The starting design is an 80-residue minibinder that sits along an exposed strand of its target, a WD repeat-containing protein 55 homolog from Neoptera (possibly a single domain of it). All structures and binding effects described here are computed rather than measured.

Target sequence: MKPFEVKEVHVYNLNGTSLSEKCVCEHLGPVTDCAFSPDGNYLVASDANRKVICYKVPEFEPAHNKEWGFHNARVNCVAWSPNSVQVASGSLDTTIIIWSVLHPAKHTIIKNAHPQSQITRLVWLDDETLVSVGQDCNTKIWDITPIS

Starting design: RRRRRRRRRRLRIEIDIDDNGNPEVVVVYLDDDEDLPPLPPEVVRHVLDFVRRRRRRRRGRRRRIRIYVDDDYVAFFVRR

Folding the sequences together gives this model.
């Protein structure tokens, strides 16, 4: 029997109201957030070990071999762009990073997005517009150039 | 007319587990304009059974479970 630990995302198949075990996605630090992409092809998860991992549905294996780990502190939140191509992650390190499933080796860093404040929530308004909220209760809007 | 699957239904549920292991639903998020079914009872039962099997008290620590429901899958993790 394995204790349920904070470093795991548990995935179950849902068939109507019936559940069956599918898999466990393991992280090296406590999981902090996750989200299914709008198109259903991915599940992304963030953790306290400064990583974001994108899992390909339905296998729930890493979607690519590139490391999404350029945050310098705990990652607090993740959010998918509506077209399911880009992920925004927000961190205790005050930065936002934009990742792409189409170009996983590339990323955009918004340094000091909320100066002296960790990022607590991210919401995309459309494929090129991101809203961030900091622990300082400030709300900011960002124009995001799609990673190409 | 609009396709039902233009945006997948996503349901985010947060459940607090108090010091006695009793669950309390704290937050439900819907990101689709479609009526969603209530939290699947099997998910609730599984989470409650998990908590009960792990009933060791944690010096007053609370446990919070986030549950994400998609059309075909449920994903959850424990915070704290």
């Amino acid at each position: 029997m394995k204790p349920f630990e904070v470093k795991e995302v548990h995935v179950y198949n849902l068939n109507g109201t019936s559940l069956s075990e599918k898999c466990v996605c393991e992280h090296l630090g406590p999981v902090t957030d996750c989200a299914f992409s709008p198109d259903g092809n991915y599940l992304v998860a963030s953790d306290a070990n400064r990583k974001v991992i994108c899992y390909k549905v339905p296998e729930f294996e890493p979607a690519h071999n590139k490391e999404w780990g350029f945050h310098n502190a705990r990652v607090n939140c993740v959010a998918w762009s509506p077209n399911s191509v880009q992920v925004a992650s927000g961190s205790l390190d005050t930065t936002i990073i934009i990742w792409s499933v189409l170009h996983p080796a590339k990323h955009t860093i918004i340094k000091n997005a909320h100066p002296q404040s960790q990022i607590t929530r991210l919401v995309w308004l459309d494929d090129e517009t991101l809203v961030s909220v900091g622990q300082d209760c400030n709300t900011k809007i960002w124009d995001i150039t799609p990673i190409s | 007319r609009r396709r039902r699957r233009r945006r997948r239904r996503r349901l985010r549920i947060e459940i607090d587990i108090d010091d006695n292991g009793n669950p309390e639903v704290v937050v439900v998020y819907l990101d689709d304009d479609e009526d969603l079914p209530p939290l699947p009872p099997e998910v609730v039962r599984h989470v409650l059974d998990f908590v009960r099997r792990r009933r060791r008290r944690r010096r007053g620590r609370r446990r919070r479970i986030r549950i994400y429901v998609d059309d075909d899958y449920v994903a959850f993790f424990v915070r704290r």

The binder's fourth strand and the loop before it extend the target's sheet: binder D72, V74 and F76 form backbone hydrogen bonds with target L14, Y12 and H10, respectively. Binder Y68, D70, Y73 and A75 gather around target F36, while binder F77 lies across target V31 to C34. The binder's helix rests against target Y12, T17 and L19. Each step is compared with the parent, the best design up to that point.

The first step, Y73I/A75I, is predicted to leave binding about the same. Binder Y73 spans target N13, F36, V57, P58 and F60, whereas isoleucine keeps only F60. Binder I75, however, reaches further than alanine, adding target V9, V11, C34 and F60. The gain may offset the loss, and the starting design remains the parent.

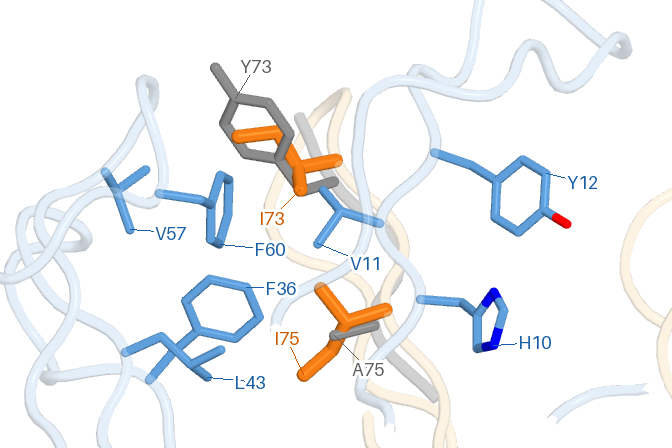
Y73I/A75I near target V11, F36, L43 and F60, with old side chains gray, new ones orange and target residues blue. In every panel, a dashed line is a polar contact in that particular model; the text follows the consensus of the predictions, so the two can differ.

E42A/R59P/R80Q is expected to make little difference. Alanine loosens the helix's contact with target T17, binder Q80 settles closer to target V6, and position 59 makes no lasting contact as either residue. These peripheral changes are not kept.

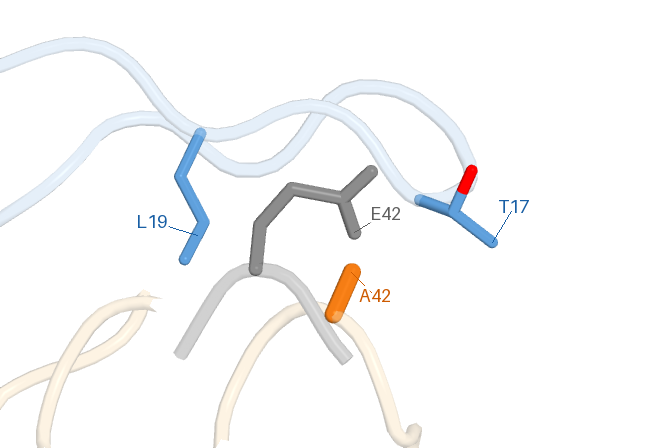
E42A beside target T17 and L19.

With Y73M/V74A, the design is predicted to bind more weakly and is set aside. No reliable placement emerges, so only the old contacts offer clues. Methionine removes the ring lying among target F36, P58 and F60, and alanine shortens the side chain that meets target L14 and L19. Either loss could unsettle the paired strand.

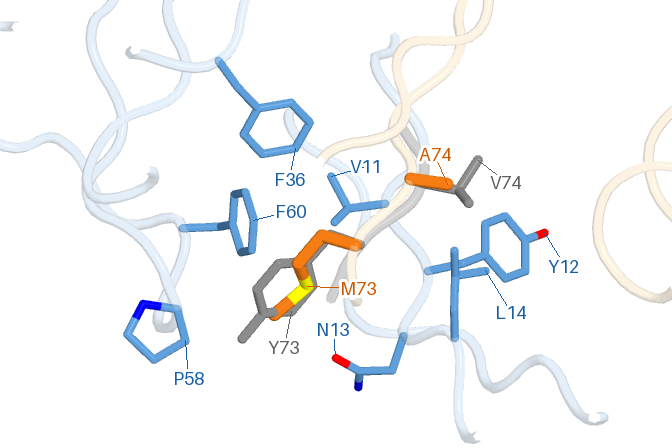
Y73M/V74A among target Y12, L14, F36 and F60.

R54E/Y68L leaves predicted binding roughly unchanged, and the parent stays. Binder L68 gives up tyrosine's hydrogen bond to target D33 but still lies against target C34 and F36, suggesting that nonpolar contact may suffice here. Binder position 54 only grazes the target before and after.

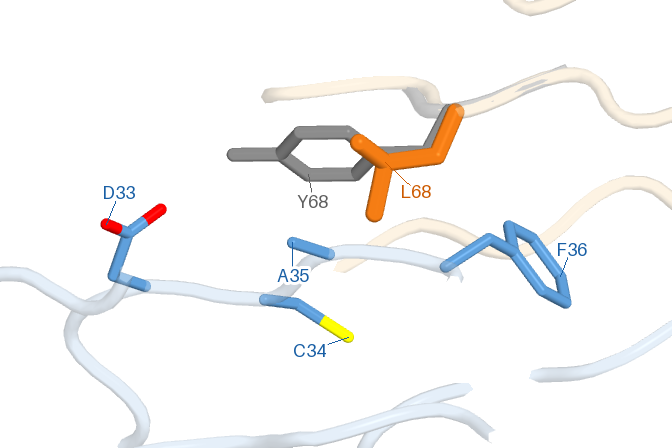
Y68L facing target D33, C34 and F36.

The pair E42D/R79Q is expected to help, and it becomes the parent. Binder R79 lies near another positively charged arginine; neutral glutamine removes that likely repulsion and lightly brushes target V31 and T32. The shorter D42 draws back from target T17. Elsewhere, binder R54 meets target F4, and binder R66 hydrogen bonds to the backbone of target T32. Charge relief is a plausible explanation, but neither substitution is tested alone.

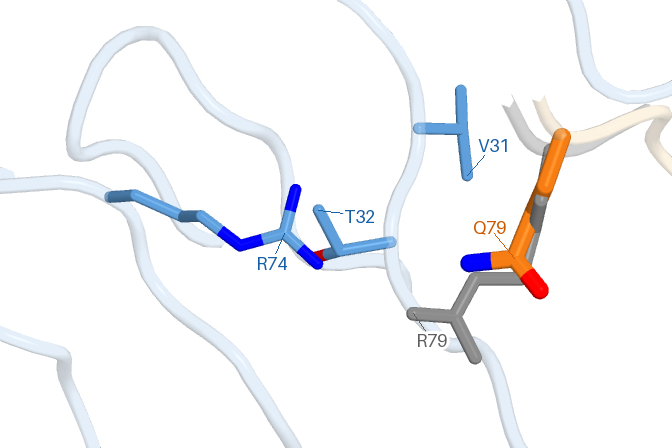
R79Q with target V31, T32 and R74.

H46F/R54E is predicted to bind more tightly and is carried forward. Histidine touches target Y12 and L19, whereas phenylalanine keeps only L19, a good chemical match for a nonpolar ring. Binder E54 gives up arginine's contacts with target P3 and F4, and binder R66 loses its bonds to target T32 and D33. Meanwhile, binder D42 gains target S18 and binder R53 gains target M1. This mixed exchange does not clearly explain the improvement.

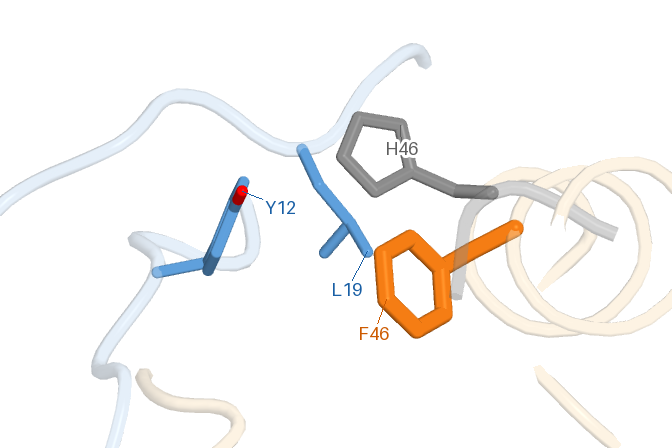
H46F next to target Y12 and L19.

P40A/D70V is expected to hurt greatly and is dropped. Binder P40 rests on target L14; alanine only skims it and probably makes the loop more flexible. Binder V70 still touches target F36, but a branched, nonpolar side chain may suit the end of the third strand less well than aspartate. New hydrogen bonds to the backbone of target L19 and T32 apparently do not compensate.

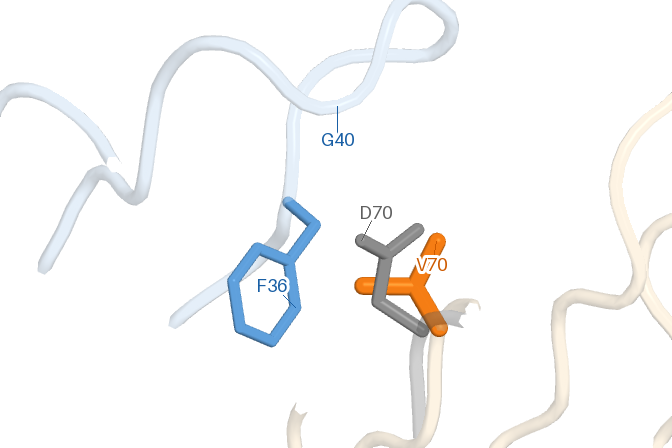
D70V near target F36 and G40.

For Y73V/F76R, much weaker binding is predicted, and the parent stands. The variant has no dependable bound arrangement. In the parent, binder Y73 covers a broad patch including target F36, V57 and F60, while binder F76 lies against target F4, H10 and Y12. Valine is probably too short for the former site, and arginine brings charge and flexibility to the aromatic latter one.

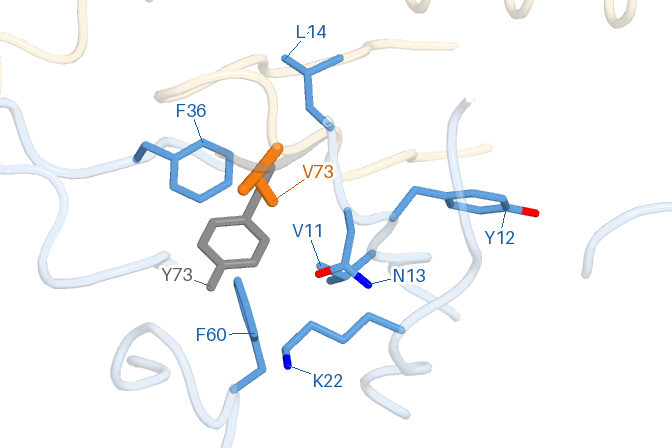
Y73V laid onto the parent's pose, with target V11, K22, F36 and F60.

The R10N/F46Y variant is predicted to bind far more weakly and is discarded. Binder R10 hydrogen bonds to the backbone of target S37 and P38, whereas the shorter asparagine bonds to that of target F36. Binder Y46 retains target L19 and adds Y12. A looser hold on the target loop or a poorly accommodated hydroxyl could contribute, although the contacts hardly explain so large an effect.

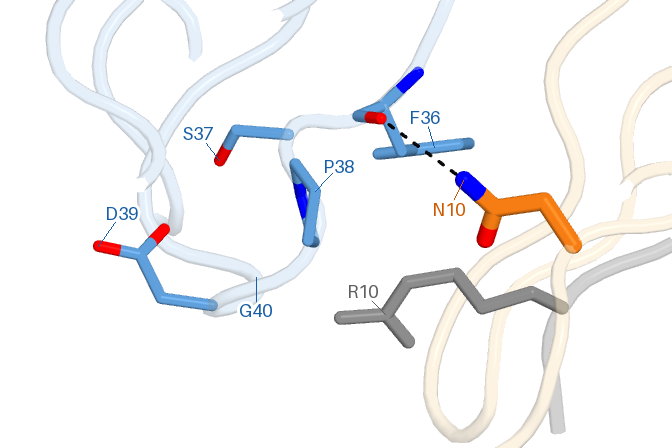
R10N alongside target F36, S37 and P38.

R57M/Y73F is expected neither to help nor to hurt, so the parent is retained. Binder F73 preserves nearly all of tyrosine's contacts, losing only target V11, and binder M57 lets go of target P3. The ring at position 73 therefore seems more important than its hydroxyl.

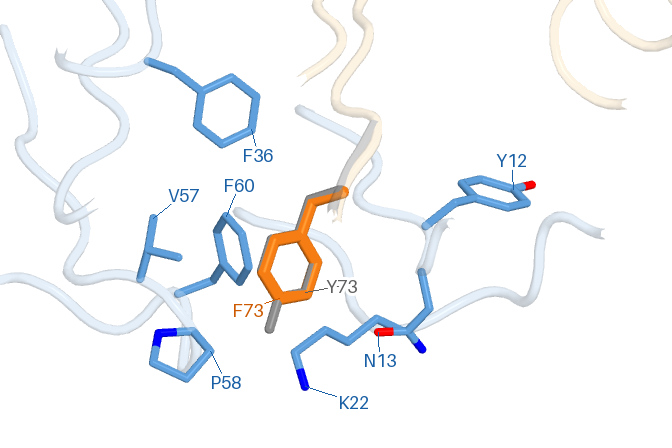
Y73F among target K22, F36, V57, P58 and F60.

F50I/V74W/F77Q is expected to hurt severely and is not kept. The variant cannot be placed with confidence. It removes the binder rings that meet target F4 and the target stretch from V31 to C34, and puts bulky tryptophan where valine fits against target L14 and L19. Lost packing and crowding are both plausible causes.

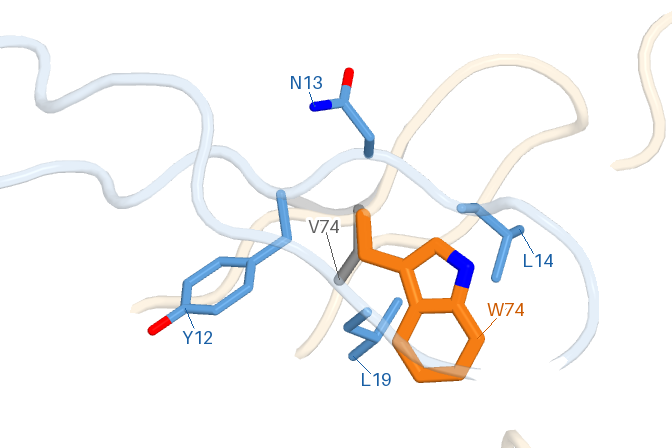
V74W laid onto the parent's pose, beside target Y12, L14 and L19.

Tighter binding is predicted for R6G/D42A/D71G, which becomes the parent. Binder A42 keeps aspartate's contacts with target T17, S18 and L19, while shedding a charge and generally favoring a helix. Binder G6 has no lasting contact, and G71 only brushes target L14, though glycine may ease the turn into the fourth strand. Binder R8 and Y68 gain hydrogen bonds to the backbone of target P38 and C34, respectively, while binder R10 and Y73 lose some packing. No single substitution can be credited.

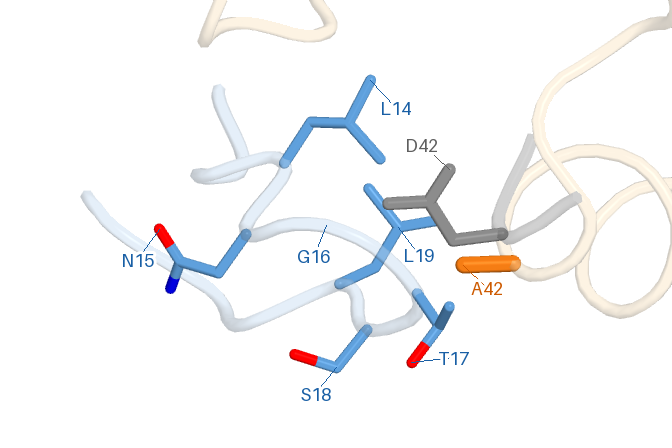
D42A against target T17, S18 and L19.

R63Y/D70V is predicted to bind much more weakly and is rejected. Binder position 63 stays off the interface, and V70 touches target F36 as aspartate does. Binder R8 loses its bond to target P38, and binder V78 loses target F4. These shifts are modest, but a second large setback involving D70V casts suspicion on that substitution.

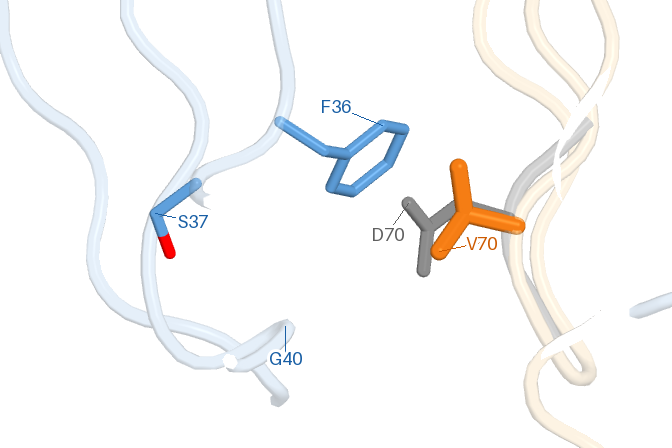
D70V with target F36, S37 and G40.

L36D/Y68L/D70V has about the same predicted affinity as the parent, which stays. Binder position 36 makes no stable contact. Binder L68 loses the hydrogen bonds to target D33 and C34 but keeps its packing, and V70 touches target F36 and G40. Valine is tolerated here, perhaps because leucine, nearby on the same strand face, changes the fit around target F36.

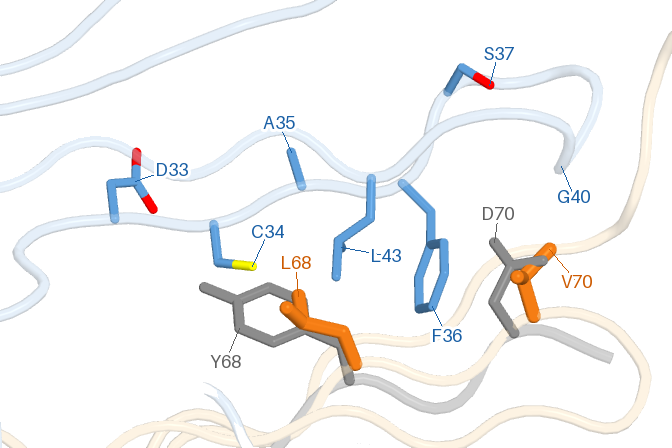
Y68L/D70V around target D33, C34, F36 and G40.

E24T/D35E is expected to hurt and is left behind. Neither binder position engages the target steadily before or after, and the only gain is binder R80 meeting target V6. The contacts do not explain the result; an effect on the binder's own fold is possible.

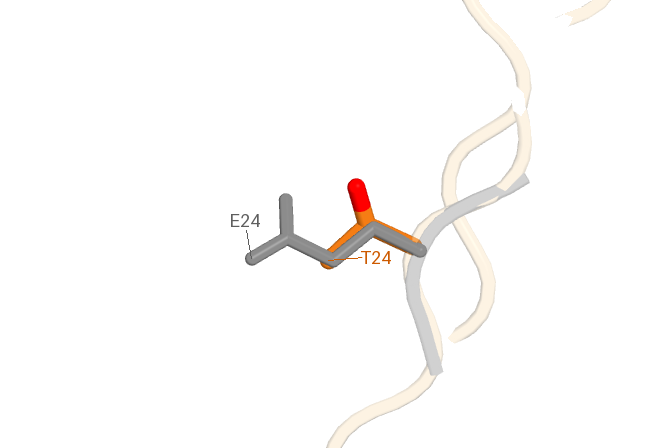
E24T, with no target residue close enough to be drawn.

With V43I/D70V, predicted binding weakens, and the parent is unchanged. The larger I43 makes fuller contact with target L14 and L19, while binder V70 remains against target F36. The added packing brings no net benefit, possibly because V70 is again paired with binder Y68.

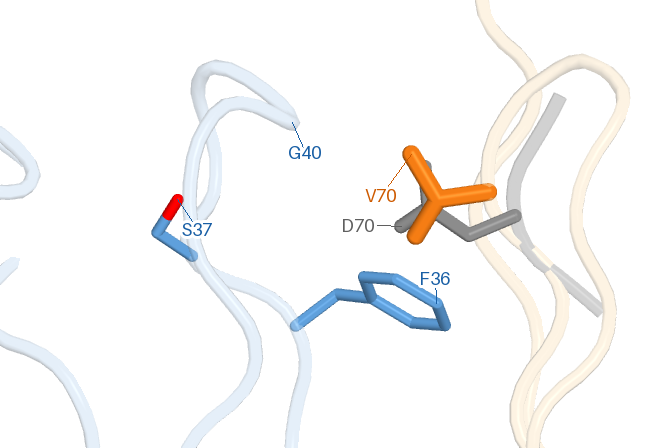
D70V beside target F36, S37 and G40.

Y68L/D70V is expected to bind about as well as the parent and does not replace it. Leucine again keeps target C34 and F36 without tyrosine's hydrogen bonds, and valine keeps target F36. Binder R12 also gains a salt bridge to target D33. Tolerance of V70 thus does not require L36D, supporting the inference that positions 68 and 70 are coupled.

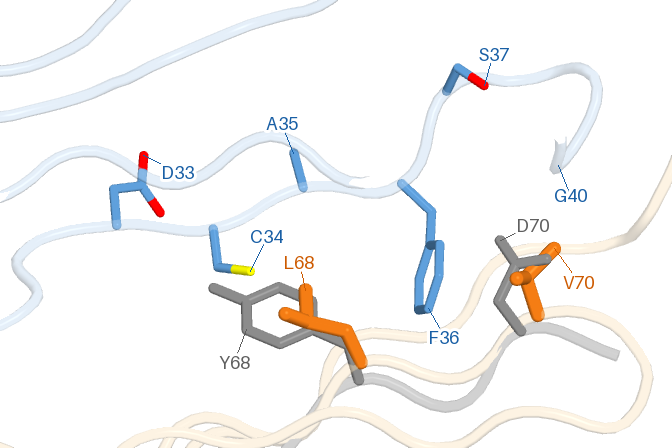
Y68L/D70V facing target D33, C34 and F36.

Little change in binding is predicted for A42P/R57S, and it is not adopted. Proline keeps alanine's contacts and adds target L14 and G16, while serine loses arginine's contact with target P3. The effects may cancel, or both may be small.

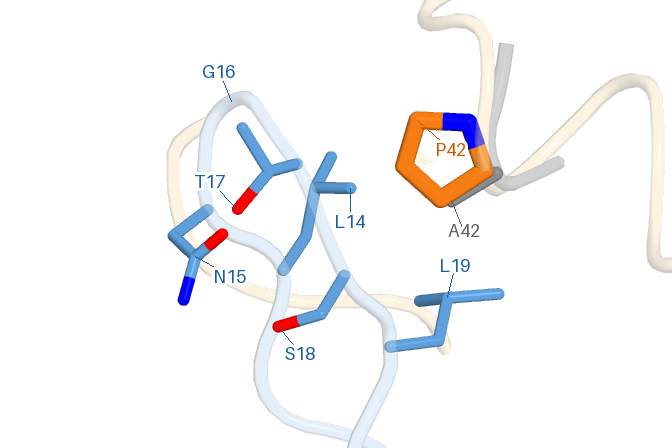
A42P along the target segment from L14 to L19.

A42E/D72N/Q79E is predicted to bind more weakly, so the parent holds. Binder E42 adds contacts with target L14 and G16 and a hydrogen bond to the backbone of target T17. Binder N72 preserves the backbone bond with target L14, and E79 only grazes target T32. The contacts give no clear cause, although bringing carboxylates to the interface without salt bridges may be costly.

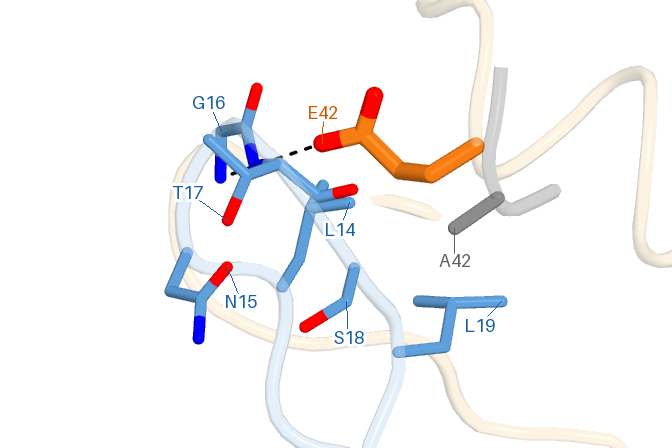
A42E near target L14, G16, T17 and L19.

The best design overall carries R6G/E42A/H46F/R54E/D71G/R79Q relative to the start. It is predicted to bind far more tightly than the starting design, and its interface is modelled with confidence.

Final design: RRRRRGRRRRLRIEIDIDDNGNPEVVVVYLDDDEDLPPLPPAVVRFVLDFVRRERRRRRGRRRRIRIYVDGDYVAFFVQR

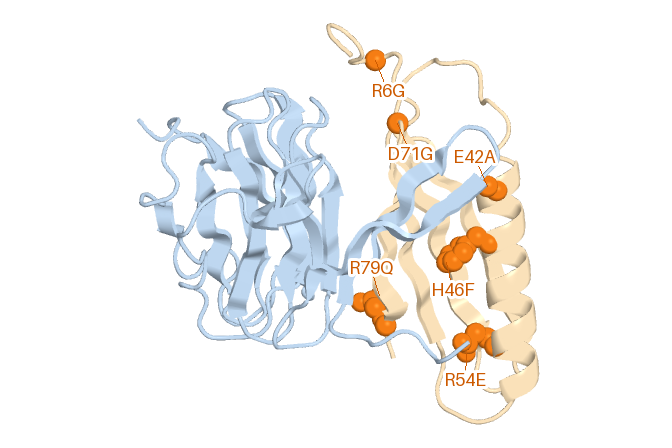
The whole final complex, with the target pale blue, the binder pale orange and side chains that differ from the start as orange spheres.

Against this target, the predictions favor a binder that pairs its backbone with target H10, Y12 and L14 and surrounds that pairing with nonpolar side chains. On the binder, this means a ring at 73 for target V57, P58 and F60, a compact valine at 74 for target L14 and L19, and phenylalanines at 76 and 77. Variants that replace several of these together fare poorly, although isoleucine at 73 is tolerated alongside a larger residue at 75.

Around that core, the favored binder has alanine at 42 and phenylalanine at 46 against target L19, F50 against target F4, glycine in the turn at 71 and neutral glutamine at 79. The substitutions among these arrive in groups, so their individual worth is uncertain. Near target F36, binder Y68 is best accompanied by D70, and valine at 70 is best avoided unless 68 is leucine. The predictions also counsel caution in replacing binder R10 or P40, and in enlarging helix side chains merely to add contacts.